A tryptophan, with its broad, flat ring, was the landmark of the site we are going to look at. It sat among the strands of a transporter from Piscirickettsiaceae, and the binder facing it was a nanobody of 122 residues. Every structure and every change in binding here was predicted by computation, and none was observed in an experiment.

Here is the target: MAIQMIQKSLLTMKKFKSALPSALLLIYFHPTLAWTAETEAQILLGGFYASGQSDITASSDSEVIGLPIGLNVQKGRWSGSVLTSYLNAYRKDDTLTNQSVSGIGDTFITLGYDLTQMPWITLSLNHKIPTGSVEKGLSTGEADTGVQLDYFNTLSTSNSVFASVGYKSVGRVSGVAMQDPMNASAGMSHFLTKSVYIGGSIDYNESIYKELKDTTGVSLFSGISLSKRHQLLLTTYYDNTDSYQISANISIALFD

And here is the starting nanobody: QVQLQESGGGLVQAGGSLRLSCAASGTTRGIIVMGWYRQAPGKEREFVATINNNGGTDYADSVKGRFTISRDNAKNTVYLQMNSLKPEDTAVYYCAVEKMLFRYFGPFYLYWGQGTQVTVSS

The predicted pose of the binder on its target:
Amino acid sequence: MAIQMIQKSLLTMKKFKSALPSALLLIYFHPTLAWTAETEAQILLGGFYASGQSDITASSDSEVIGLPIGLNVQKGRWSGSVLTSYLNAYRKDDTLTNQSVSGIGDTFITLGYDLTQMPWITLSLNHKIPTGSVEKGLSTGEADTGVQLDYFNTLSTSNSVFASVGYKSVGRVSGVAMQDPMNASAGMSHFLTKSVYIGGSIDYNESIYKELKDTTGVSLFSGISLSKRHQLLLTTYYDNTDSYQISANISIALFD
Amino acid sequence: QVQLQESGGGLVQAGGSLRLSCAASGTTRGIIVMGWYRQAPGKEREFVATINNNGGTDYADSVKGRFTISRDNAKNTVYLQMNSLKPEDTAVYYCAVEKMLFRYFGPFYLYWGQGTQVTVSS
């Protein structure tokens, strides 16, 4: 989730194809996700601010404010998520249009399967549904599909390492030079107390736009347990394009 | 959402052995570390031993060479074999599990058992 959320903040969104209602119905009414005592689910709510280069705006210099909302579900080796956002975006280098745009962004769906648990390795499929407005520049209007492989290992009572690599096949927009990007990350985390962890990673992301720069950046993050059901998740990010992002999210467990 | 059940505590003479068990049930996906802590009367809870999701172990200096932690992944159960017990090992022993919902960043949960008394008499 955290790496994918950071990566999604750097990626652009696609136009709505009426897929949002269908995706929600499949998740909401799908019998194979049976709601049993061994099923976990969380709602994610929060905000982010991003400045600089953004795949969201297809711009080397913009500001994006987002209010993400998501649902995460886990059972056995399986995990899944749905994430969308309400966005406000402003292209600072667009002298012809000196105003921001607001609207819903694209919707991101993930399905993961744990290949092993020691070490913890997960293979995930990611899909972007273009629910955002193409007219407002909040989506490309095209769907993306990708795969992610994640590695995690604990080194001690309080220290962990992780790495991730992924690839995405991007729906093409006519007349726009685009590419299928890869991404990779590696990092570590440390528990300061039984309720607070911190961590950091080095993140490599190729842009979906050939005219934008591929990025190498650093993330710093923290998780803070506010209660048995509420977690505060904080991130900051900075990269070689002088772009940065900050975010704060609350995770709320739906089952005791 | 994770329930922990400890067993195996009791009274033992110095030099003796005990084996503690802790079974995790409920929503056990994402348990990355299982371990044992202990709390003697009037003291803070202290670390004893952990075993991570890759089978690696860590021990407090005071128990190295005497205690062995192991894990049965099929049963989600962690064991603590305590040998050469000393009166200063007397404490309530707590099972703890650390659970991460996403392998590297995301909600983190720490669950504690109810504790099991270990008393070592001289």
């Amino acid at each position: 989730m955290a790496i994918q959320m950071i990566q999604k903040s750097l990626l652009t969104m696609k136009k709505f194809k009426s897929a949002l209602p269908s995706a929600l119905l499949l998740i909401y009414f799908h019998p194979t996700l049976a709601w049993t005592a061994e099923t976990e689910a969380q709602i994610l709510l929060g905000g982010f601010y991003a400045s600089g280069q953004s795949d969201i705006t297809a711009s080397s210099d913009s500001e994006v404010i987002g209010l993400p909302i998501g649902l995460n579900v886990q059972k056995g080796r399986w995990s899944g998520s749905v994430l969308t956002s309400y966005l406000n975006a402003y292209r600072k280098d667009d002298t012809l249009t000196n105003q921001s745009v607001s609207g819903i962004g694209d919707t991101f769906i993930t399905l993961g399967y744990d290949l092993t648990q020691m070490p913890w390795i997960t293979l995930s499929l990611n899909h972007k549904i273009p629910t955002g407005s193409v007219e407002k520049g909040l989506s490309t209007g095209e769907a993306d599909t990708g795969v992610q492989l994640d590695y995690f290992n604990t080194l001690s009572t309080s220290n962990s390492v992780f790495a991730s690599v992924g690839y995405k096949s991007v729906g093409r927009v006519s007349g726009v030079a685009m590419q299928d990007p890869m991404n990779a990350s590696a990092g570590m985390s440390h528990f300061l107390t039984k309720s607070v962890y911190i961590g950091g990673s080095i993140d490599y992301n190729e842009s979906i736009y050939k005219e934008l720069k591929d990025t190498t950046g650093v993330s710093l993050f923290s998780g803070i347990s506010l209660s048995k059901r509420h977690q505060l998740l904080l991130t900051t990010y900075y990269d070689n394009t002088d772009s940065y992002q900050i975010s704060a999210n609350i995770s709320i467990a739906l089952f005791d | 959402q994770v329930q922990l059940q400890e067993s195996g505590g009791g009274l033992v003479q110095a030099g003796g052995s005990l084996r503690l068990s802790c079974a995790a049930s409920g929503t056990t996906r994402g348990i990355i570390v299982m371990g044992w802590y202990r709390q003697a009367p009037g003291k803070e809870r202290e670390f004893v031993a952990t075993i991570n999701n890759n089978g690696g172990t860590d021990y407090a200096d005071s128990v190295k060479g005497r205690f062995t932690i192991s894990r049965d992944n099929a049963k989600n159960t962690v064991y603590l074999q305590m040998n050469s017990l000393k009166p200063e090992d007397t404490a309530v022993y707590y099972c703890a599990v650390e659970k991460m919902l996403f392998r590297y960043f995301g909600p983190f949960y720490l669950y504690w058992g109810q504790g099991t008394q270990v008393t070592v008499s001289s």

Residues are numbered straight along each chain, without an antibody numbering scheme. That tryptophan was the target's Trp120, and the binder's Arg29 and Arg103 both lay against it. Further along, the binder's CDR3 loop reached the target's aromatic Phe191, Tyr197 and Phe221, while CDR2 met Thr154 and Thr157. Each trial was compared with the best design up to that point, which I'll call the parent.

## Trial 1: Position 102

What changing Phe102 to Met did, basically, was leave predicted binding as it was. In the binder's CDR3, the phenylalanine had rested against the target's Asn72, and the methionine only grazed it. An aromatic ring beside a small polar side chain apparently contributed little. The starting design stayed as the parent.

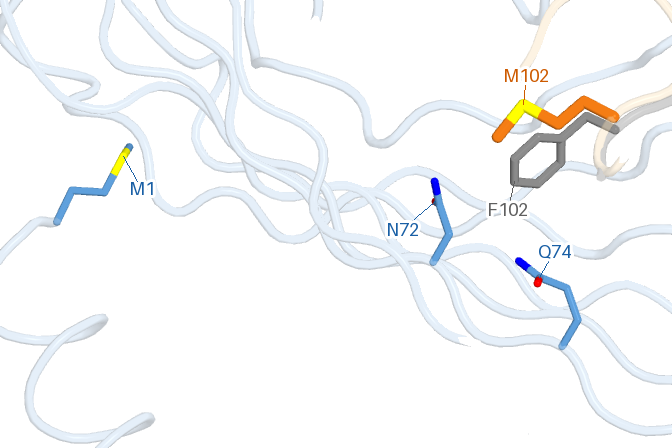
Phe102 to Met near the target's Asn72 and Gln74, with the old side chain in gray, the new one in orange and target residues in blue. Only one of the repeated predictions is pictured each time, with dashes for its possible hydrogen bonds; the text counts only contacts that most of the models share.

## Trial 2: Positions 53 and 108

Next came Asn53 to Ala with Phe108 to Gln, and the verdict was a large loss in predicted binding. In CDR2, the alanine still touched the target's Met118 but could not make the asparagine's hydrogen bond to Thr154. In CDR3, the glutamine kept contact with the target's Phe191 but lost Tyr197 and a backbone hydrogen bond to Gln231. The whole pose shifted as well.

A polar amide is plausibly a poor substitute for a ring among aromatic neighbours, but this pairing could not separate the two changes. Both were dropped.

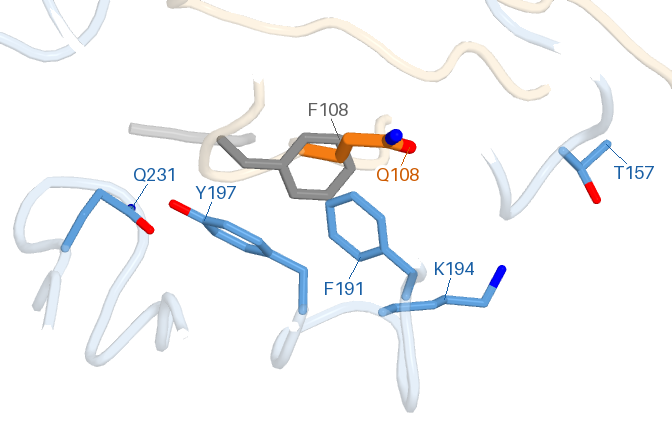
Phe108 to Gln, with the target's Phe191, Tyr197 and Gln231.

## Trial 3: Position 103

It seemed that the Arg103 to Pro variant bound the target far more strongly than the parent, according to the prediction. This CDR3 arginine had packed against the target's Trp120, Thr122, Asp150 and Phe152, with a hydrogen bond to Thr122 and a salt bridge to Asp150. Proline gave up both polar bonds and stayed against Trp120, Asp150 and Phe152.

Why would that help? The contacts alone don't tell us. Proline restricts the backbone and offers a compact nonpolar ring to aromatic partners, so it may have steadied the loop while avoiding the cost of burying a charge. This variant became the parent.

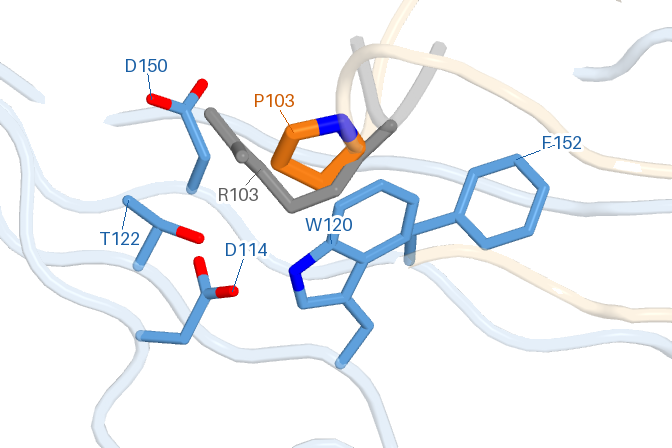
Arg103 to Pro, with the target's Trp120, Thr122, Asp150 and Phe152.

## Trial 4: Positions 52 and 109

What Asn52 to Asp and Tyr109 to Ala produced together was tighter predicted binding. In CDR2, the aspartate kept the asparagine's contacts with the target's Thr154, Ser156 and Thr157, including a hydrogen bond to the backbone of Ser156, and added one to the backbone of Thr157. A carboxylate is well suited to accepting bonds from a loop's backbone amides.

In CDR3, the tyrosine had leaned on the target's Gln231, which the alanine hardly reached. Either change could have driven the gain, and both were carried forward.

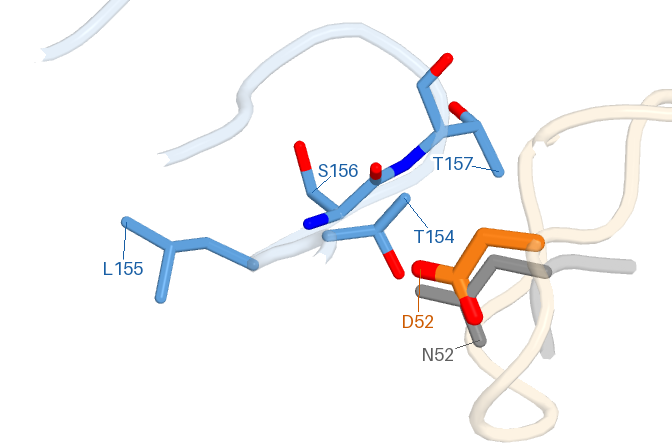
Asn52 to Asp, beside the target's Thr154, Ser156 and Thr157.

## Trial 5: Position 53

Carrying Asn53 to Pro, the binder was improved in predicted binding relative to the parent. The asparagine had already lost its hydrogen bond to the target's Thr154 in the previous trial and was simply lying against Met118. Proline kept that contact and also packed against Thr154.

My reading is that a nonpolar ring suited the methionine and the threonine's methyl group, and perhaps stiffened CDR2. The parent now held Asp52, Pro53, Pro103 and Ala109.

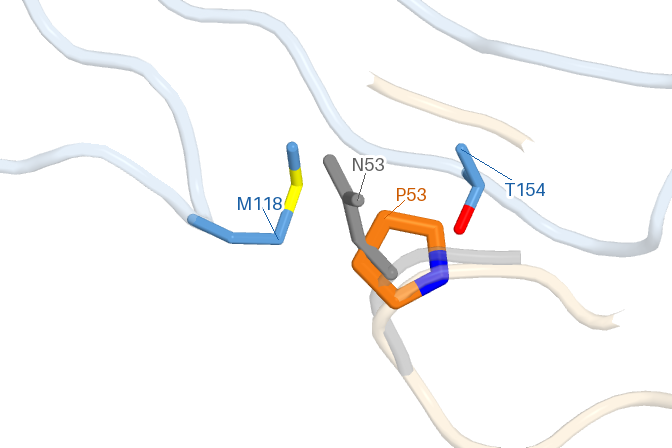
Asn53 to Pro, with the target's Met118 and Thr154.

## Trial 6: Positions 29 and 110

For the binder in complex with the target, Arg29 to His with Leu110 to Asn was predicted to reduce affinity sharply. In the parent, Arg29 of CDR1 lay against the target's Gln74 and Trp120 and formed a salt bridge with Asp114, while Leu110 of CDR3 packed against Lys194.

The variant could not be placed reliably on the target, so there were no new contacts to read. Histidine is shorter than arginine and mostly uncharged, and asparagine is polar where leucine is greasy, so either could have hurt. Neither was kept.

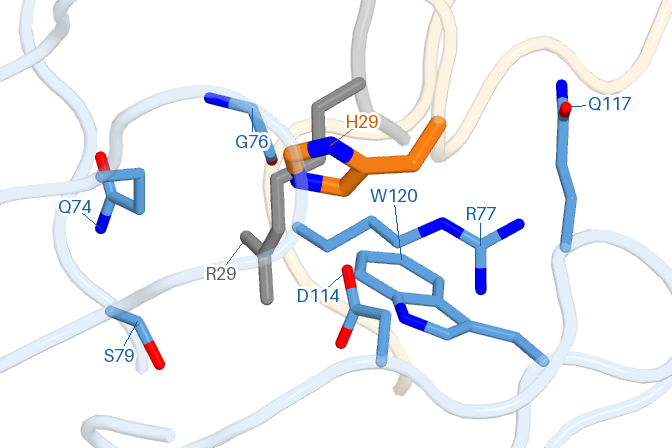
Arg29 to His, with the target's Gln74, Asp114 and Trp120.

## Trial 7: Position 110

What Leu110 to Glu did, basically, was cut predicted binding by a large margin. You might have expected a salt bridge with the target's Lys194, but the glutamate scarcely touched it. Elsewhere, the binder's Asp52 and Asn54 lost hydrogen bonds to the target's Thr157 and Thr154.

Lysine has a long hydrocarbon stem beneath its charge, and the leucine had probably been packing against that. The parent kept its leucine.

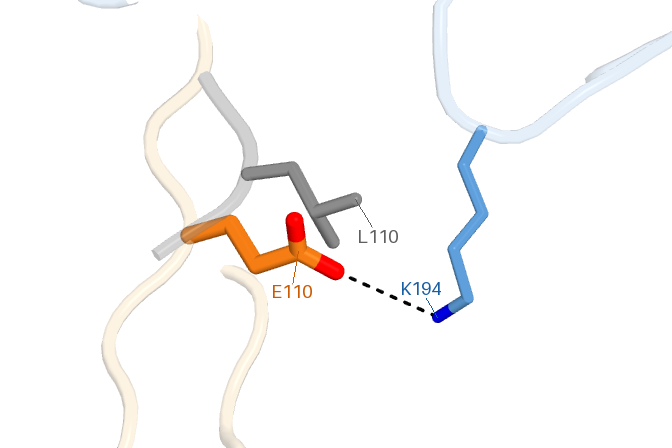
Leu110 to Glu, next to the target's Lys194.

## Trial 8: Positions 52 and 102

For Asp52 to Thr with Phe102 to Gly, the computed verdict was a loss of binding. Threonine stayed against the target's Thr154, Ser156 and Thr157, but the hydrogen bond to the Thr157 backbone disappeared. Phe102 had been only skimming the target's Asn72 and Trp120, so glycine removed little contact.

The missing bond was one possible cause, and a floppier CDR3 was another. Both changes were discarded.

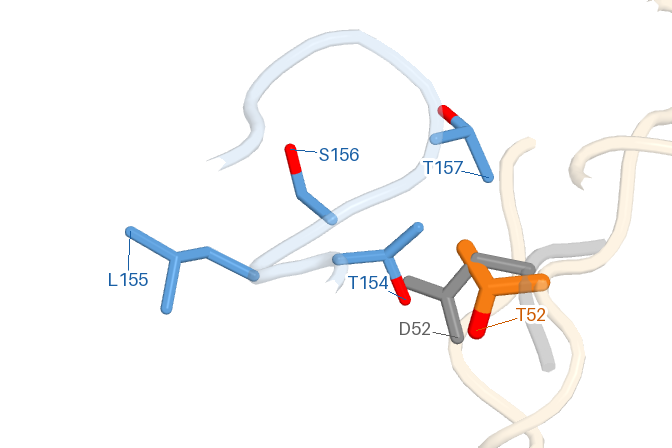
Asp52 to Thr, beside the target's Thr154, Ser156 and Thr157.

## Trial 9: Positions 100 and 105

The variant with Met100 to Ala and Phe105 to Gly seemed, in the model, to bind less strongly than the parent. The methionine had packed against the target's Phe152, and the phenylalanine against Tyr197, Phe221 and Thr235. Their small replacements in CDR3 made only glancing contact with the target.

Uncovering those aromatic surfaces was the likely cost, though I can't divide it between the two positions. The parent stood.

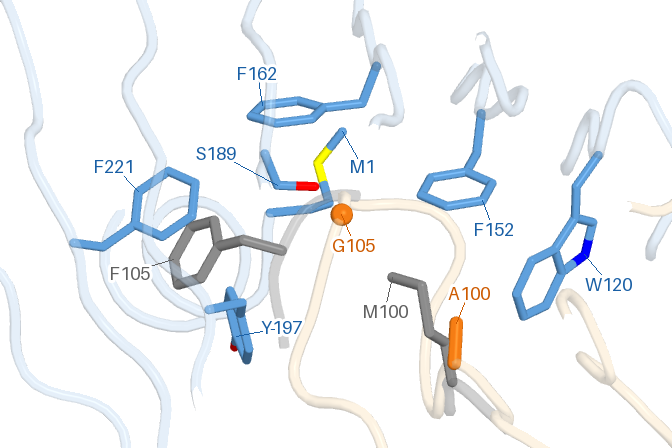
Phe105 to Gly and Met100 to Ala, with the target's Trp120, Phe152, Tyr197 and Phe221.

## Trial 10: Positions 33 and 104

What Val33 to Ile and Tyr104 to Ser produced was essentially unaltered binding in the prediction. In CDR1, isoleucine met the target's Thr157 just as valine had, as you'd expect of similar branched side chains. In CDR3, serine kept the tyrosine's contact with the target's Phe162 and gave up Asp150. The pair offered no advantage and was not kept.

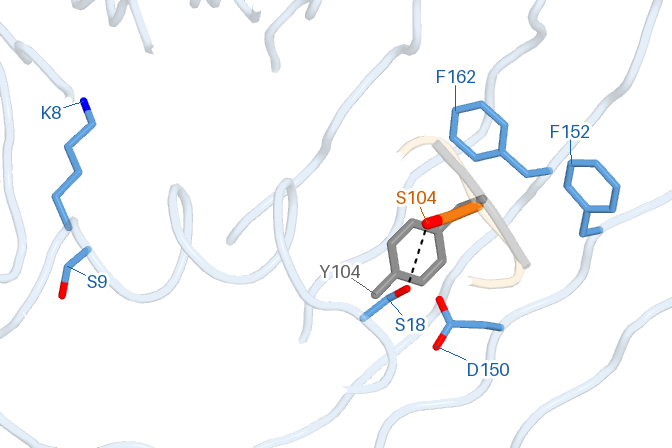
Tyr104 to Ser, with the target's Asp150, Phe152 and Phe162.

## Trial 11: Position 102

Carrying Phe102 to Arg, the binder was about unchanged in predicted binding. The phenylalanine had brushed the target's Asn72 and Trp120, and the arginine brushed Trp120 and Leu233. With methionine tolerated earlier and now a charge, this looked like a side chain on the fringe of the interface. Phe102 remained.

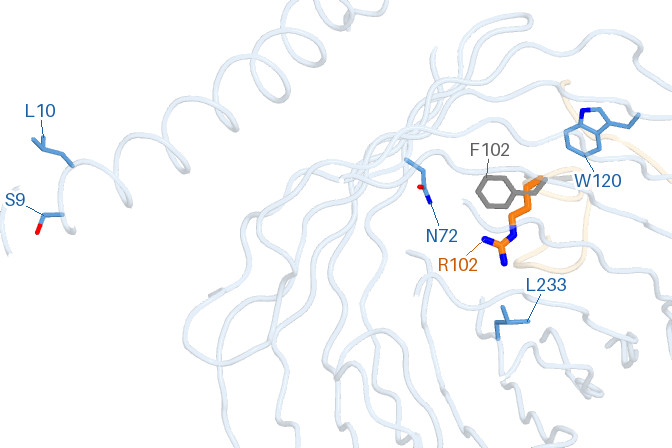
Phe102 to Arg, with the target's Asn72, Trp120 and Leu233.

## Trial 12: Position 104

For the complex, Tyr104 to Ser on its own was predicted to be an affinity-neutral change. Again the serine held on to the target's Phe162 and let go of Asp150. That suggested the tyrosine ring was dispensable, and that Val33 to Ile had not been masking a penalty in trial 10. The parent stayed as it was.

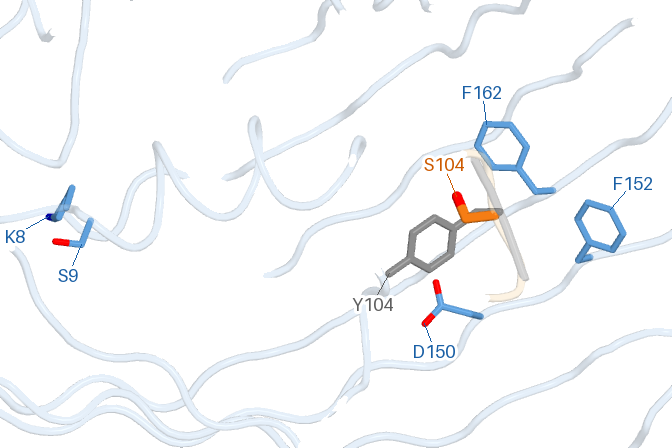
Tyr104 to Ser, near the target's Asp150 and Phe162.

## Trial 13: Positions 100 and 101

What Met100 to Gly and Leu101 to Tyr did, basically, was reduce predicted binding severely. In the parent, these CDR3 neighbours packed against the target's Phe152 and Gln42, respectively. The variant had no trustworthy bound structure, so any explanation is a guess. Glycine may have loosened the loop and uncovered Phe152, or tyrosine may have been too bulky beside Gln42. Neither went forward.

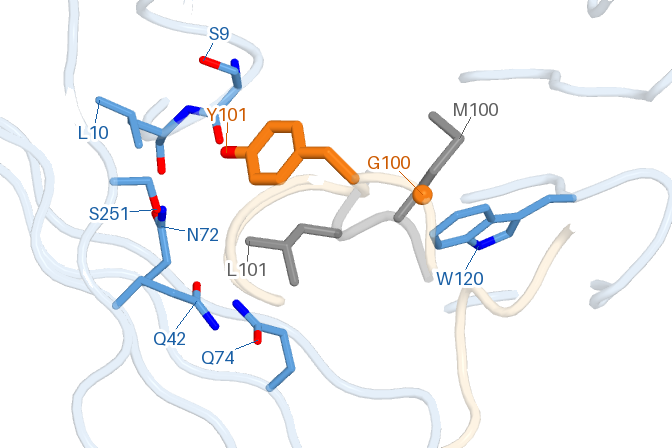
Leu101 to Tyr and Met100 to Gly, laid onto the parent's pose near the target's Gln42, Asn72 and Trp120.

## Trial 14: Position 105

Then came Phe105 to Leu, and the predicted verdict on binding was neutral. Leucine kept the contacts with the target's Tyr197 and Phe221, lost Thr235, and picked up Phe162, Ser189 and Gly199. Set beside the glycine of trial 9, this suggested that hydrophobic bulk mattered more here than aromaticity. The parent retained its phenylalanine.

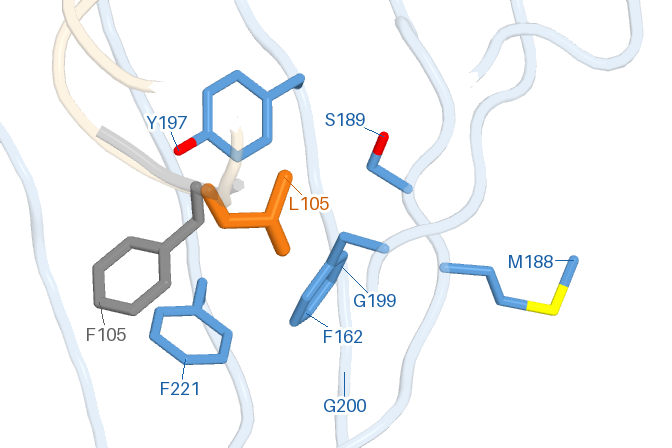
Phe105 to Leu, among the target's Phe162, Ser189, Tyr197 and Phe221.

## Trial 15: Positions 57 and 110

It seemed from the prediction that the variant with Thr57 to Asn and Leu110 to Val bound about as strongly as the parent. Position 57, in CDR2, was only lightly in touch with the target's Thr157 before and after. Valine packed against the target's Lys194 as leucine had, which fitted the idea of a nonpolar contact there.

The binder's Asp52 also lost its bond to the target's Thr157 backbone without an evident penalty, a caution against crediting that bond too heavily. Neither change was adopted.

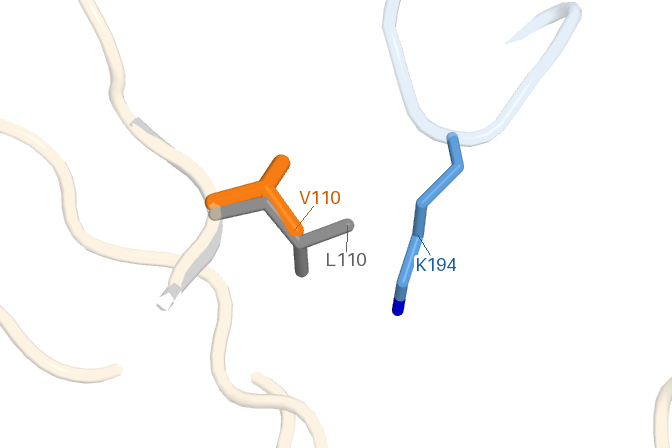
Leu110 to Val, next to the target's Lys194.

## Trial 16: Position 108

What Phe108 to Trp produced was much the same predicted binding. The phenylalanine lay against the target's Phe191, Ser195, Tyr197 and the stretch from Gly223 to Ser225. Tryptophan kept all of that, reached Val196, and made a backbone hydrogen bond to Gln231. There was evidently room for a larger ring, but the added contacts brought no clear gain, and Phe108 stayed.

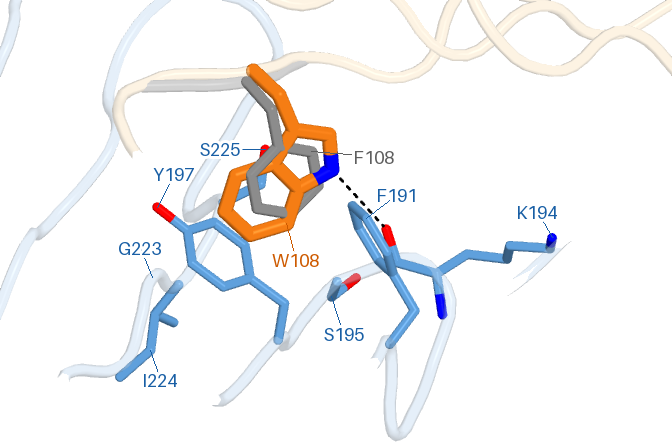
Phe108 to Trp, with the target's Phe191, Tyr197, Gly223 and Ile224.

## Trial 17: Position 104

Carrying Tyr104 to Gln, the binder was essentially level with the parent in predicted binding. Where the tyrosine had packed against the target's Asp150 and Phe162, glutamine only skirted them and Phe152. As with serine, this position appeared to contribute little, and the change was not kept.

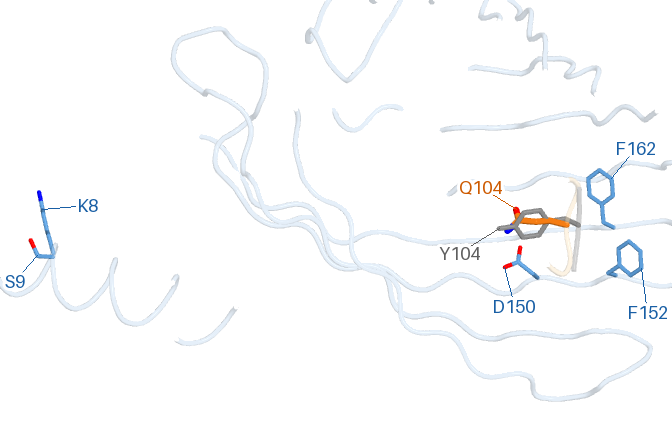
Tyr104 to Gln, with the target's Asp150, Phe152 and Phe162.

## What this target wanted

The best design overall was the one from trial 5, carrying Asn52 to Asp, Asn53 to Pro, Arg103 to Pro and Tyr109 to Ala. It was predicted to bind far better than the start, and its interface was modelled with confidence.

Here is its sequence: QVQLQESGGGLVQAGGSLRLSCAASGTTRGIIVMGWYRQAPGKEREFVATIDPNGGTDYADSVKGRFTISRDNAKNTVYLQMNSLKPEDTAVYYCAVEKMLFPYFGPFALYWGQGTQVTVSS

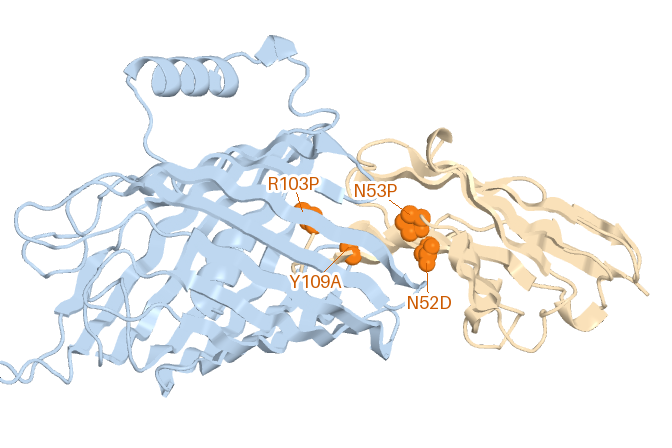
The whole final complex, with the target in pale blue, the binder in pale orange and the side chains that differ from the start as orange spheres.

So what did the predictions favor? Most clearly, they favored proline at binder position 103, against the target's Trp120, and at 53, against Met118 and Thr154. Aspartate at 52 and alanine at 109 helped as a pair. The target's aromatic patch was well served by a sizeable hydrophobic residue at 105, Phe or Leu, and a ring at 108, Phe or Trp. Facing Lys194, position 110 did best with a nonpolar Leu or Val.

The binder's Arg29, Met100 and Leu101 looked worth preserving, although each was changed only in company. Its Thr27 and Lys99, both bonded to the target's Glu40, were never tested. Positions 102 and 104 accepted quite different side chains.

The predictions argued against glutamate at 110 and, less directly, against a polar residue at 108 or glycine within CDR3. They also argued against choosing by charge alone: the largest gain gave up a salt bridge, and an acid offered to a lysine brought a large loss.